Researcher: The target is a stretch of dynein axonemal heavy chain 10-like isoform X1, from the sponge Dysidea avara. The site is a helical surface mixing hydrophobic and polar side chains.

The target's sequence is: MQLEDNLEGLFADLKRPPDTLEDLKFVLSVIANIRATSLTVELKYRDIRERYRTLVMYDVQVPEEELKLSDGLEQMWLDLFKEAKMVDHSLVTEEEVHNNNL

The starting binder is a nanobody: QVQLVESGGGLVQAGGSLRLSCAVSGRTFSTSFVGWFRQAPGKEREFVAGIDWSGGTTYVADSAKGRFTISRDNAKNSVYLQMDSLKPEDTALYYCAALPLYNPRTEPRPEIYVYWGQGTQVTVSS

Computed backbone of the complex, before any changes:
Amino acid sequence: MQLEDNLEGLFADLKRPPDTLEDLKFVLSVIANIRATSLTVELKYRDIRERYRTLVMYDVQVPEEELKLSDGLEQMWLDLFKEAKMVDHSLVTEEEVHNNNL
Amino acid sequence: QVQLVESGGGLVQAGGSLRLSCAVSGRTFSTSFVGWFRQAPGKEREFVAGIDWSGGTTYVADSAKGRFTISRDNAKNSVYLQMDSLKPEDTALYYCAALPLYNPRTEPRPEIYVYWGQGTQVTVSS
């Protein structure tokens, strides 16, 4: 599922150590992308989940793996969003320590 | 890993044309958006044009409307910027950039684009 692959990739991108200015800019851009798209992603995984629920309700055969994926998208997004907030907070804290030499 | 590689820049006379290419490799972007930005010396990086990878909807900045056309080739995983009626003020370093997650209400701000190419120089002589 393409949405799952994108979310997994972003999760990995958030974990890049901010060792250089370019690494820091990269991680901040990932956080910004996640924040800017949260409503659209939520609507998309809700739609996917409802489509699978409807198929099951009408006794259409659906592979169990696809059902598990559709049910897990919300938690995967919430985990990603939570991770983005944690990483953002740690980056701000590092900036505040640096700037406290003000 | 996602890689973006620009090509097609160069030197051209005013009124001329160039076609920039952006080859995208790595993950598929069924929900992504690819955009072109440019940066002239001493200026901020600005949005030029972009295309929704899945839906084909295009956006072109006001400064480029009627002169620039963006398109894609899904078979080659490439995005193209056709630049016609070039002006000296179009001289800049042109970057291809990608949004892994796309929201139609997303403003074309460079800070939310995650993957960037190295840039290709376009120089328009008067």
């Amino acid at each position: 599922m393409q949405l799952e692959d994108n979310l997994e990739g972003l999760f990995a991108d958030l974990k890049r150590p901010p060792d250089t200015l370019e690494d820091l800019k990269f991680v901040l851009s990932v956080i910004a992308n996640i924040r800017a798209t949260s409503l659209t992603v939520e609507l998309k995984y809700r739609d996917i989940r409802e489509r699978y629920r409807t198929l099951v309700m009408y006794d259409v055969q659906v592979p169990e793996e696809e059902l598990k994926l559709s049910d897990g998208l919300e938690q995967m997004w919430l985990d990603l969003f939570k991770e983005a907030k944690m990483v953002d907070h740690s980056l701000v804290t590092e900036e505040e320590v640096h700037n406290n030499n003000l | 890993q996602v890689q973006l590689v620009e090509s097609g820049g160069g030197l051209v006379q005013a009124g001329g044309s160039l076609r920039l290419s952006c080859a995208v490799s790595g993950r598929t972007f069924s929900t992504s958006f690819v955009g072109w930005f440019r940066q002239a010396p001493g200026k901020e990086r600005e949005f030029v044009a972009g295309i929704d990878w899945s839906g084909g909807t295009t956006y072109v900045a006001d400064s480029a409307k009627g002169r620039f056309t963006i398109s894609r080739d899904n078979a080659k995983n490439s995005v193209y910027l056709q630049m016609d009626s070039l002006k000296p003020e179009d001289t800049a370093l042109y970057y291809c950039a990608a949004l892994p997650l796309y929201n139609p209400r997303t403003e074309p701000r460079p800070e939310i684009y995650v993957y960037w190419g190295q840039g290709t120089q376009v120089t328009v002589s008067s």

Modeller: All structures and binding effects here are computed, and none is measured. Numbering runs sequentially along each chain, without an antibody scheme. Every edit is in the binder, and each mutant is built on and compared with the best so far, the working design.

Researcher: Is Tyr102Phe, in CDR3, predicted to be a worse binder than the start?

Modeller: No, it is predicted to bind better, and becomes the working design. Either ring only grazes the target's Thr37 and Thr40, so the contacts don't explain why dropping the hydroxyl helps.

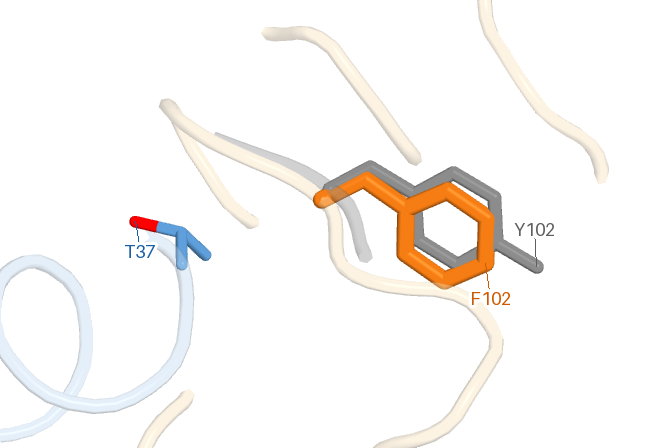
Tyr102Phe beside Thr37, with the old side chain gray, the new one orange and target residues blue. Here and below, any dashes link polar atoms that lie close in one sampled model; the text goes by what most predictions agree on, which may be fewer bonds.

Researcher: Explain what Phe29Gly/Leu101Val does to binding.

Modeller: It greatly impairs predicted binding, leaving no reliable pose. Phe29, in CDR1, had a backbone hydrogen bond to the target's Gln2. Leu101, in CDR3, rested against the target's Leu10, Thr37, Val41 and Trp77. Valine may be too short for that largely hydrophobic patch, or glycine may loosen CDR1.

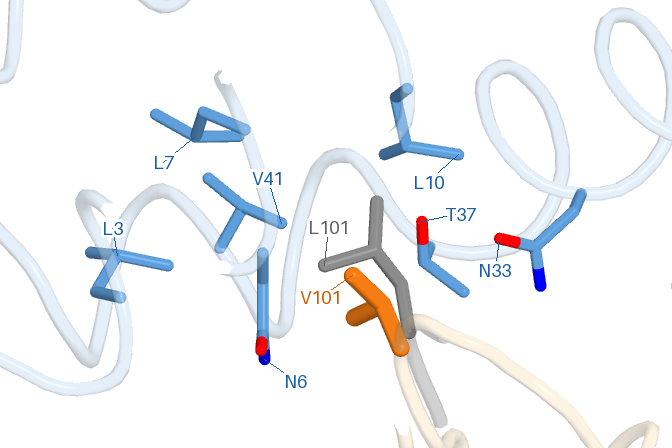
Leu101Val among the target's Leu10, Asn33, Thr37 and Val41.

Researcher: Might Phe29Ser/Ile112Leu be expected to bind more poorly?

Modeller: No, it should bind better, and both edits carry forward. The binder's Ser29 keeps the bond to the target's Gln2, adds one to Asn6 and lies against Asp5, a polar setting that plausibly suits serine. In CDR3, Leu112 reaches the target's Ala36 as well as Ala32. Smaller contacts shift elsewhere, and neither edit can take sole credit.

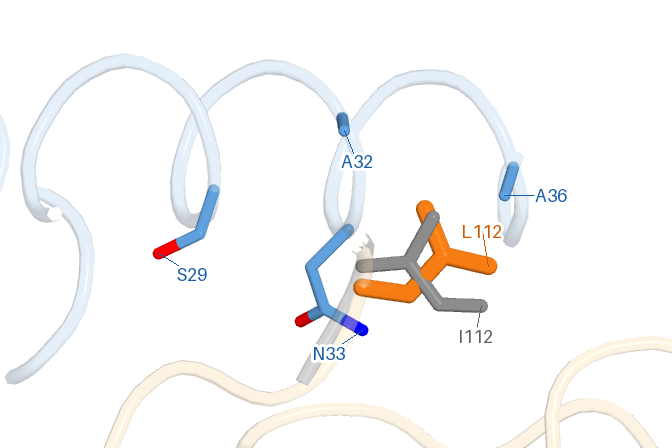
Ile112Leu near the target's Ala32, Asn33 and Ala36.

Researcher: Does Pro100Gln/Leu112Ile, both in CDR3, make a worse binder than the working design?

Modeller: Yes, the prediction is worse. Gln100 keeps proline's contacts with the target's Asn6 and Leu10, but trades packing against Asn33 for a backbone hydrogen bond. Ile112 no longer reaches the target's Ala36. The binder's Glu111 gains a bond to the target's Ser29, while its Ser32 loses one to Asn6.

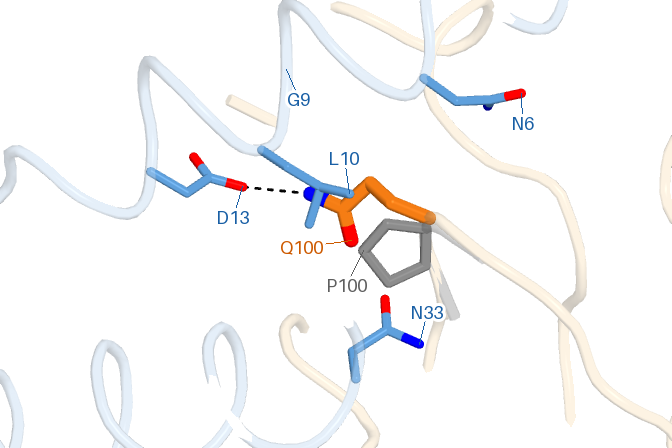
Pro100Gln near the target's Asn6, Leu10 and Asn33.

Researcher: What does Arg27Tyr/Ser32Asn/Leu101Phe/Leu112Phe do?

Modeller: It severely impairs modelled binding, and no dependable pose emerges. In CDR1, Arg27 had a salt bridge with the target's Glu8, which tyrosine cannot form, and Ser32 bonded to Asn6. In CDR3, two packed leucines become bulkier rings that may not fit. Any of these could be responsible.

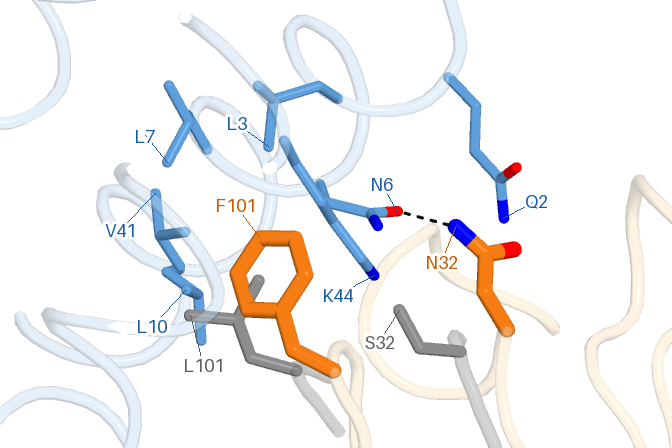
Leu101Phe and Ser32Asn with the target's Asn6, Leu10 and Val41.

Researcher: Should we expect poorer binding from Ser29Phe/Thr106Gly/Leu112Val/Val114Ile?

Modeller: Yes, much poorer binding is expected, with no trustworthy pose. The edits undo the serine in CDR1 and shorten the side chain covering the target's Ala32 and Ala36. They also enlarge CDR3's Val114, which sat against the target's Phe26, Ser29 and Val30. Thr106, in the same loop, hardly met the target, though glycine could add flexibility. The effects can't be separated.

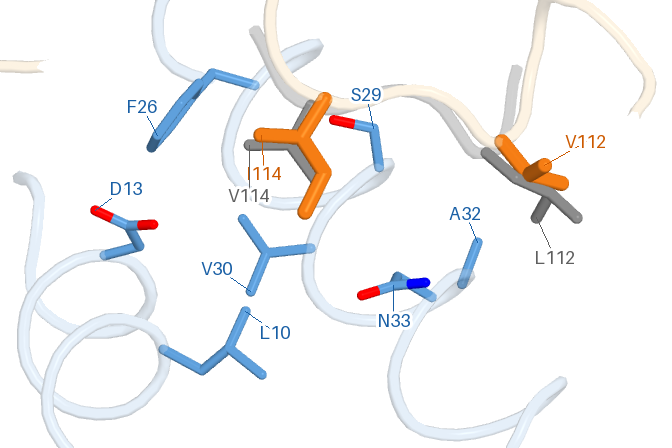
Val114Ile and Leu112Val facing the target's Phe26, Ser29, Val30 and Ala32.

Researcher: Is the binder worse after Leu101Thr/Phe102Asp?

Modeller: Yes, far worse in the prediction, which cannot place it with confidence. Threonine is shorter and more polar than leucine, probably a poor match for the target's Leu10, Val41 and Trp77. Aspartate also puts a charge where Phe102 brushed the target's Thr37 and Thr40.

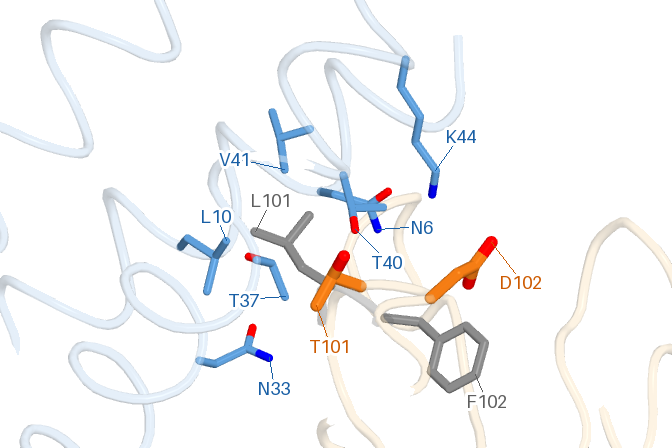
Leu101Thr/Phe102Asp laid onto the earlier design's pose, near the target's Leu10, Thr37, Thr40 and Val41.

Researcher: Explain the effect of Pro100Gln alone.

Modeller: It sharply impairs predicted binding. Gln100 gains a hydrogen bond to the target's Asp13 but gives up proline's packing against Asn33. The binder's Tyr115 stops packing against Asp13, and its Ser32 loses the bond to Asn6, although Glu111 again gains one. In this version of the loop, the new bonds apparently don't repay the losses.

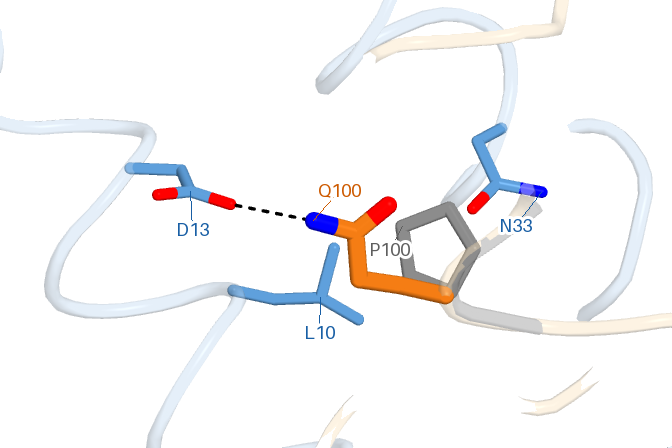
Pro100Gln with the target's Leu10, Asp13 and Asn33.

Researcher: Might Thr31Ile/Leu99Pro/Pro100Gln/Val114Pro bind more poorly?

Modeller: No, it is expected to bind better, and all four edits join the working design. In CDR1, Ile31 makes a backbone hydrogen bond to the target's Asn6, which threonine only skimmed. Gln100 again bonds to the target's Asp13. Pro114 keeps valine's contacts, and Pro99, like the leucine before it, scarcely meets the target's Asn33.

Proline restricts the backbone, so the new ones may hold CDR3 in a shape that accommodates glutamine. That is an inference, but an edit that is costly alone can evidently belong to a favorable combination.

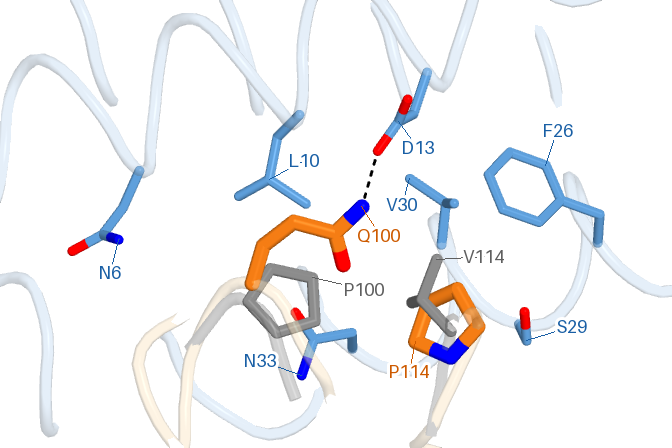
Pro100Gln and Val114Pro with the target's Asn6, Asp13, Phe26 and Val30.

Researcher: Is Gln100Tyr/Phe102Leu a worse binder than this working design?

Modeller: Yes, it is predicted to be much worse, and has no settled pose. Gln100 lay against the target's Leu10 and bonded to Asn6 and Asp13, an arrangement a rigid tyrosine ring may not reproduce. Phe102 made little contact, but replacing it could disturb the loop.

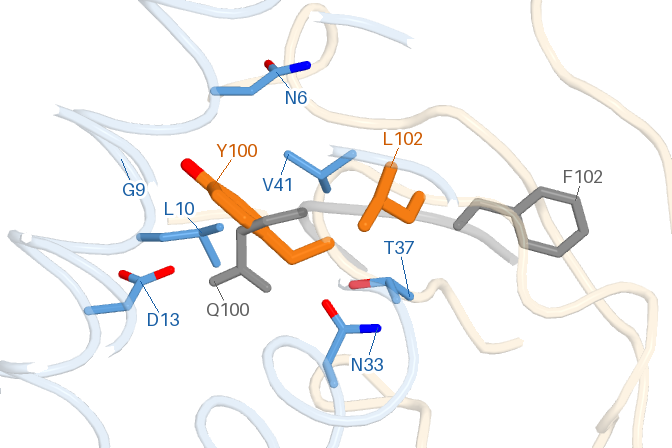
Gln100Tyr/Phe102Leu near the target's Asn6, Leu10, Asp13 and Thr37.

Researcher: What happens to binding with Leu101Phe/Pro114Phe?

Modeller: Computed binding falls steeply, and no credible pose remains. Both positions already sat against hydrophobic surfaces, Leu101 at the target's Leu10 and Val41, and Pro114 at Phe26 and Val30. Large rings may crowd them, and losing proline may relax CDR3.

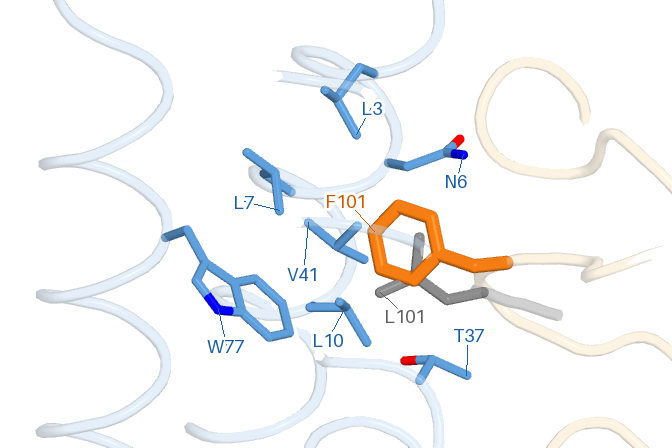
Leu101Phe among the target's Leu10, Thr37, Val41 and Trp77.

Researcher: Would you expect Ser30Asn, in CDR1, to bind more poorly?

Modeller: Yes, far poorer binding is expected. Ser30 had a backbone hydrogen bond to the target's Asn6, whereas asparagine meets Gly9 and bonds to Asp13. The binder's Ile31 loses its bond to Asn6 too. This suggests that the larger side chain shifts CDR1 off an anchor worth more than the new contacts.

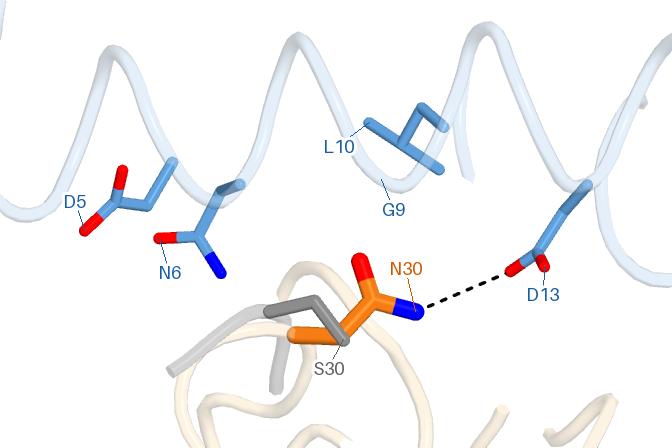
Ser30Asn near the target's Asn6, Gly9 and Asp13.

Researcher: Does Arg27Pro/Asn103Gly leave the binder worse?

Modeller: Yes, far worse by prediction, without a reliable pose. Proline cannot keep Arg27's salt bridge with the target's Glu8. In CDR3, glycine removes the side chain of Asn103, which bonded to the backbone of the target's Ala36. Both edits also alter backbone freedom, so the cause is unresolved.

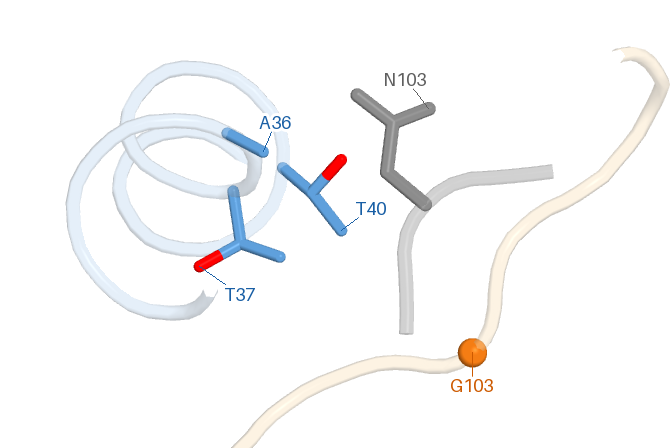
Asn103Gly laid onto the earlier design's pose, by the target's Ala36, Thr37 and Thr40.

Researcher: Explain what Ser29Gly/Tyr115Asn does.

Modeller: It greatly impairs predicted binding, and the pose becomes uncertain. Tyr115, in CDR3, both bonded to the target's Asp13 and leaned on Phe26, and asparagine is probably too short to do both. Glycine removes the binder's serine side chain beside the target's Asp5. Either loss could matter.

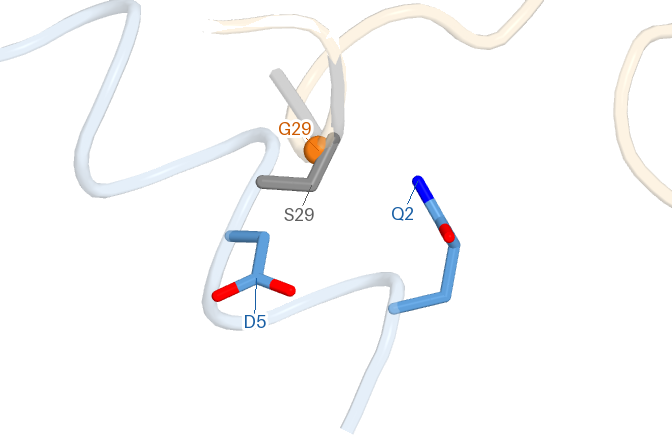
Ser29Gly laid onto the earlier design's pose, beside the target's Gln2 and Asp5.

Researcher: Might Asn103Asp/Pro114Ile be expected to bind more poorly?

Modeller: Yes, it should bind much more poorly. Asp103 bonds to the target's Thr40 but loses the backbone of Ala36, plausibly because a carboxylate cannot donate a hydrogen bond to a carbonyl. Ile114 exchanges the target's Ser29 for Asn33. CDR1 also loses contacts with the target's Asp5 and Asn6, suggesting a wider shift that either edit might cause.

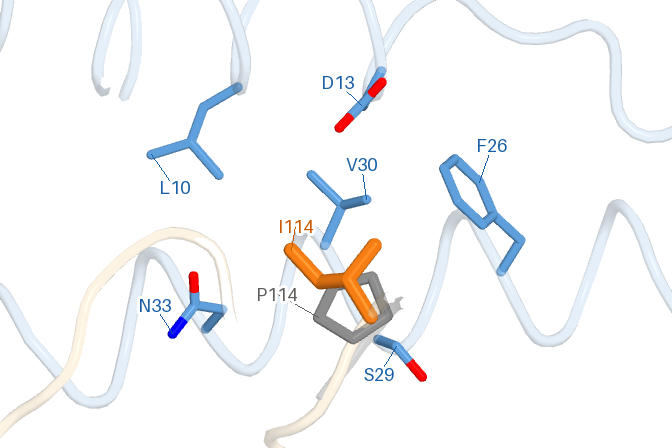
Pro114Ile facing the target's Phe26, Ser29, Val30 and Asn33.

Researcher: Is the binder worse after Ser29Thr?

Modeller: No, it is predicted to bind about the same, so the working design keeps serine. Threonine preserves the backbone bonds to the target's Gln2 and Asn6 and the contact with Asp5. Its extra methyl seems to be tolerated without adding anything.

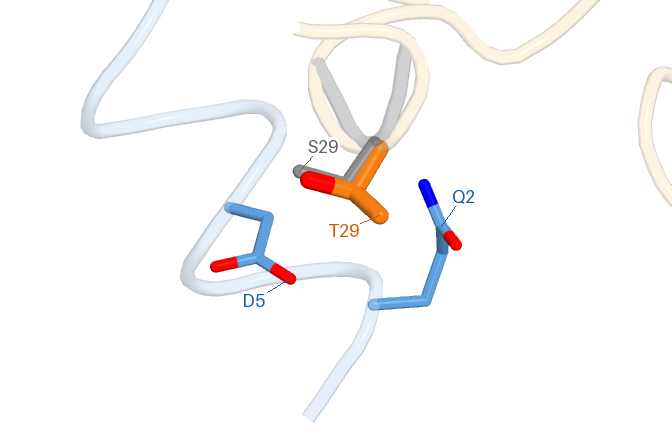
Ser29Thr beside the target's Gln2 and Asp5.

Researcher: What does Arg105Asp, in CDR3, do to binding?

Modeller: It enhances predicted binding and enters the working design. Arginine only brushed the target's Leu39, and aspartate makes no lasting contact, so the contacts leave this gain unexplained.

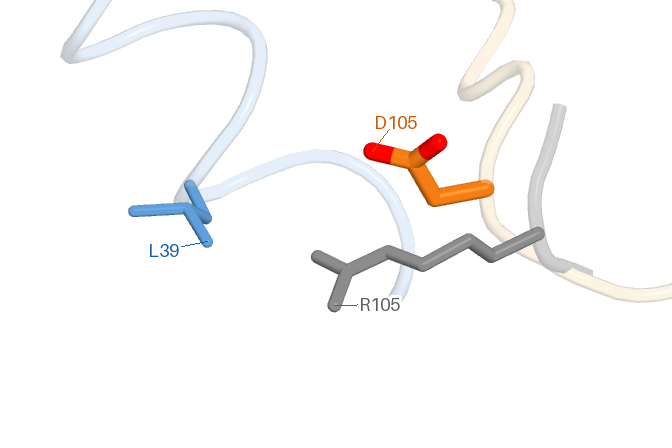
Arg105Asp with the target's Leu39.

Researcher: Might Leu101Phe on its own bind more poorly?

Modeller: Yes, much poorer binding is expected. The ring gains the target's Leu3 and Leu7 but loses Trp77, and the binder's Ile31 loses its bond to Asn6. Phenylalanine seems to sit differently in the pocket and unsettle CDR1, so touching more residues need not mean a better fit.

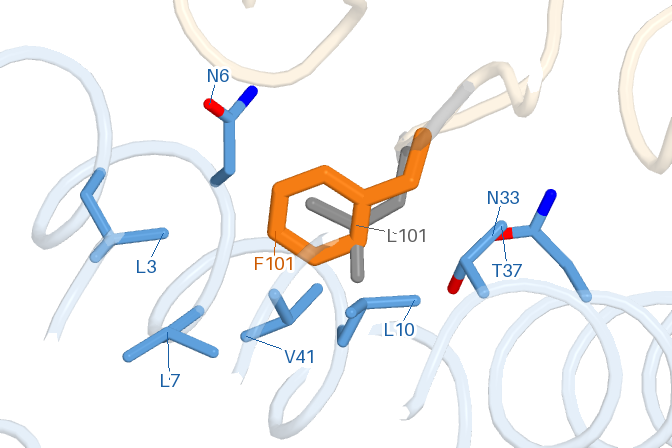
Leu101Phe among the target's Leu3, Leu7, Leu10 and Val41.

Researcher: Which design is best overall?

Modeller: The one carrying Phe29Ser/Thr31Ile/Leu99Pro/Pro100Gln/Tyr102Phe/Arg105Asp/Ile112Leu/Val114Pro. It is predicted to bind far better than the start, with a confidently modelled interface.

Its sequence is: QVQLVESGGGLVQAGGSLRLSCAVSGRTSSISFVGWFRQAPGKEREFVAGIDWSGGTTYVADSAKGRFTISRDNAKNSVYLQMDSLKPEDTALYYCAAPQLFNPDTEPRPELYPYWGQGTQVTVSS

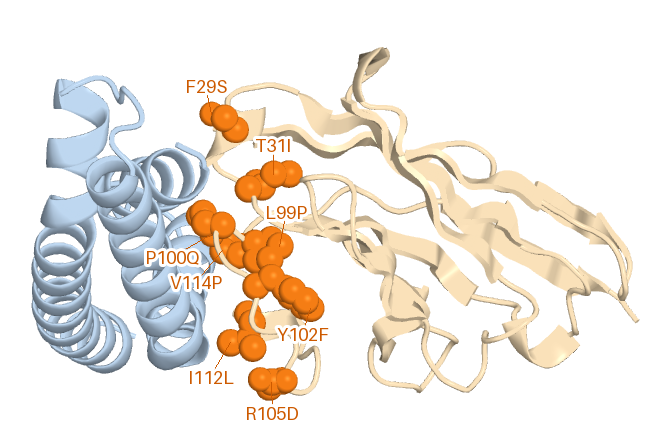
The whole final complex, with the target pale blue, the binder pale orange and side chains that differ from the start as orange spheres.

Researcher: What does this target want from a binder?

Modeller: The predictions favor leucine at binder position 101, against the target's Leu10, Thr37, Val41 and Trp77. Every mutant replacing it fares far worse, though only phenylalanine appears alone. In CDR1, they favor serine or threonine at 29 and serine at 30, with backbone bonds from positions 29 to 31 holding the target's Gln2 and Asn6.

On evidence from combined edits, they favor Leu112 over the target's Ala32 and Ala36, and compact Pro114 against Phe26 and Val30. Asn103 supplies an amide for the target's Ala36 and Thr40, and Tyr115 spans Asp13 and Phe26. Gln100 also reaches Asp13, but is favored only alongside Ile31, Pro99 and Pro114. At the margin, Phe102 and Asp105 are preferred for reasons the contacts don't reveal.

The predictions argue against extra bulk at 30 or 101 and against disturbing CDR1's hold on the target's Asn6. Less certainly, they discourage glycine in the contact loops and aromatic rings at 100, 112 or 114.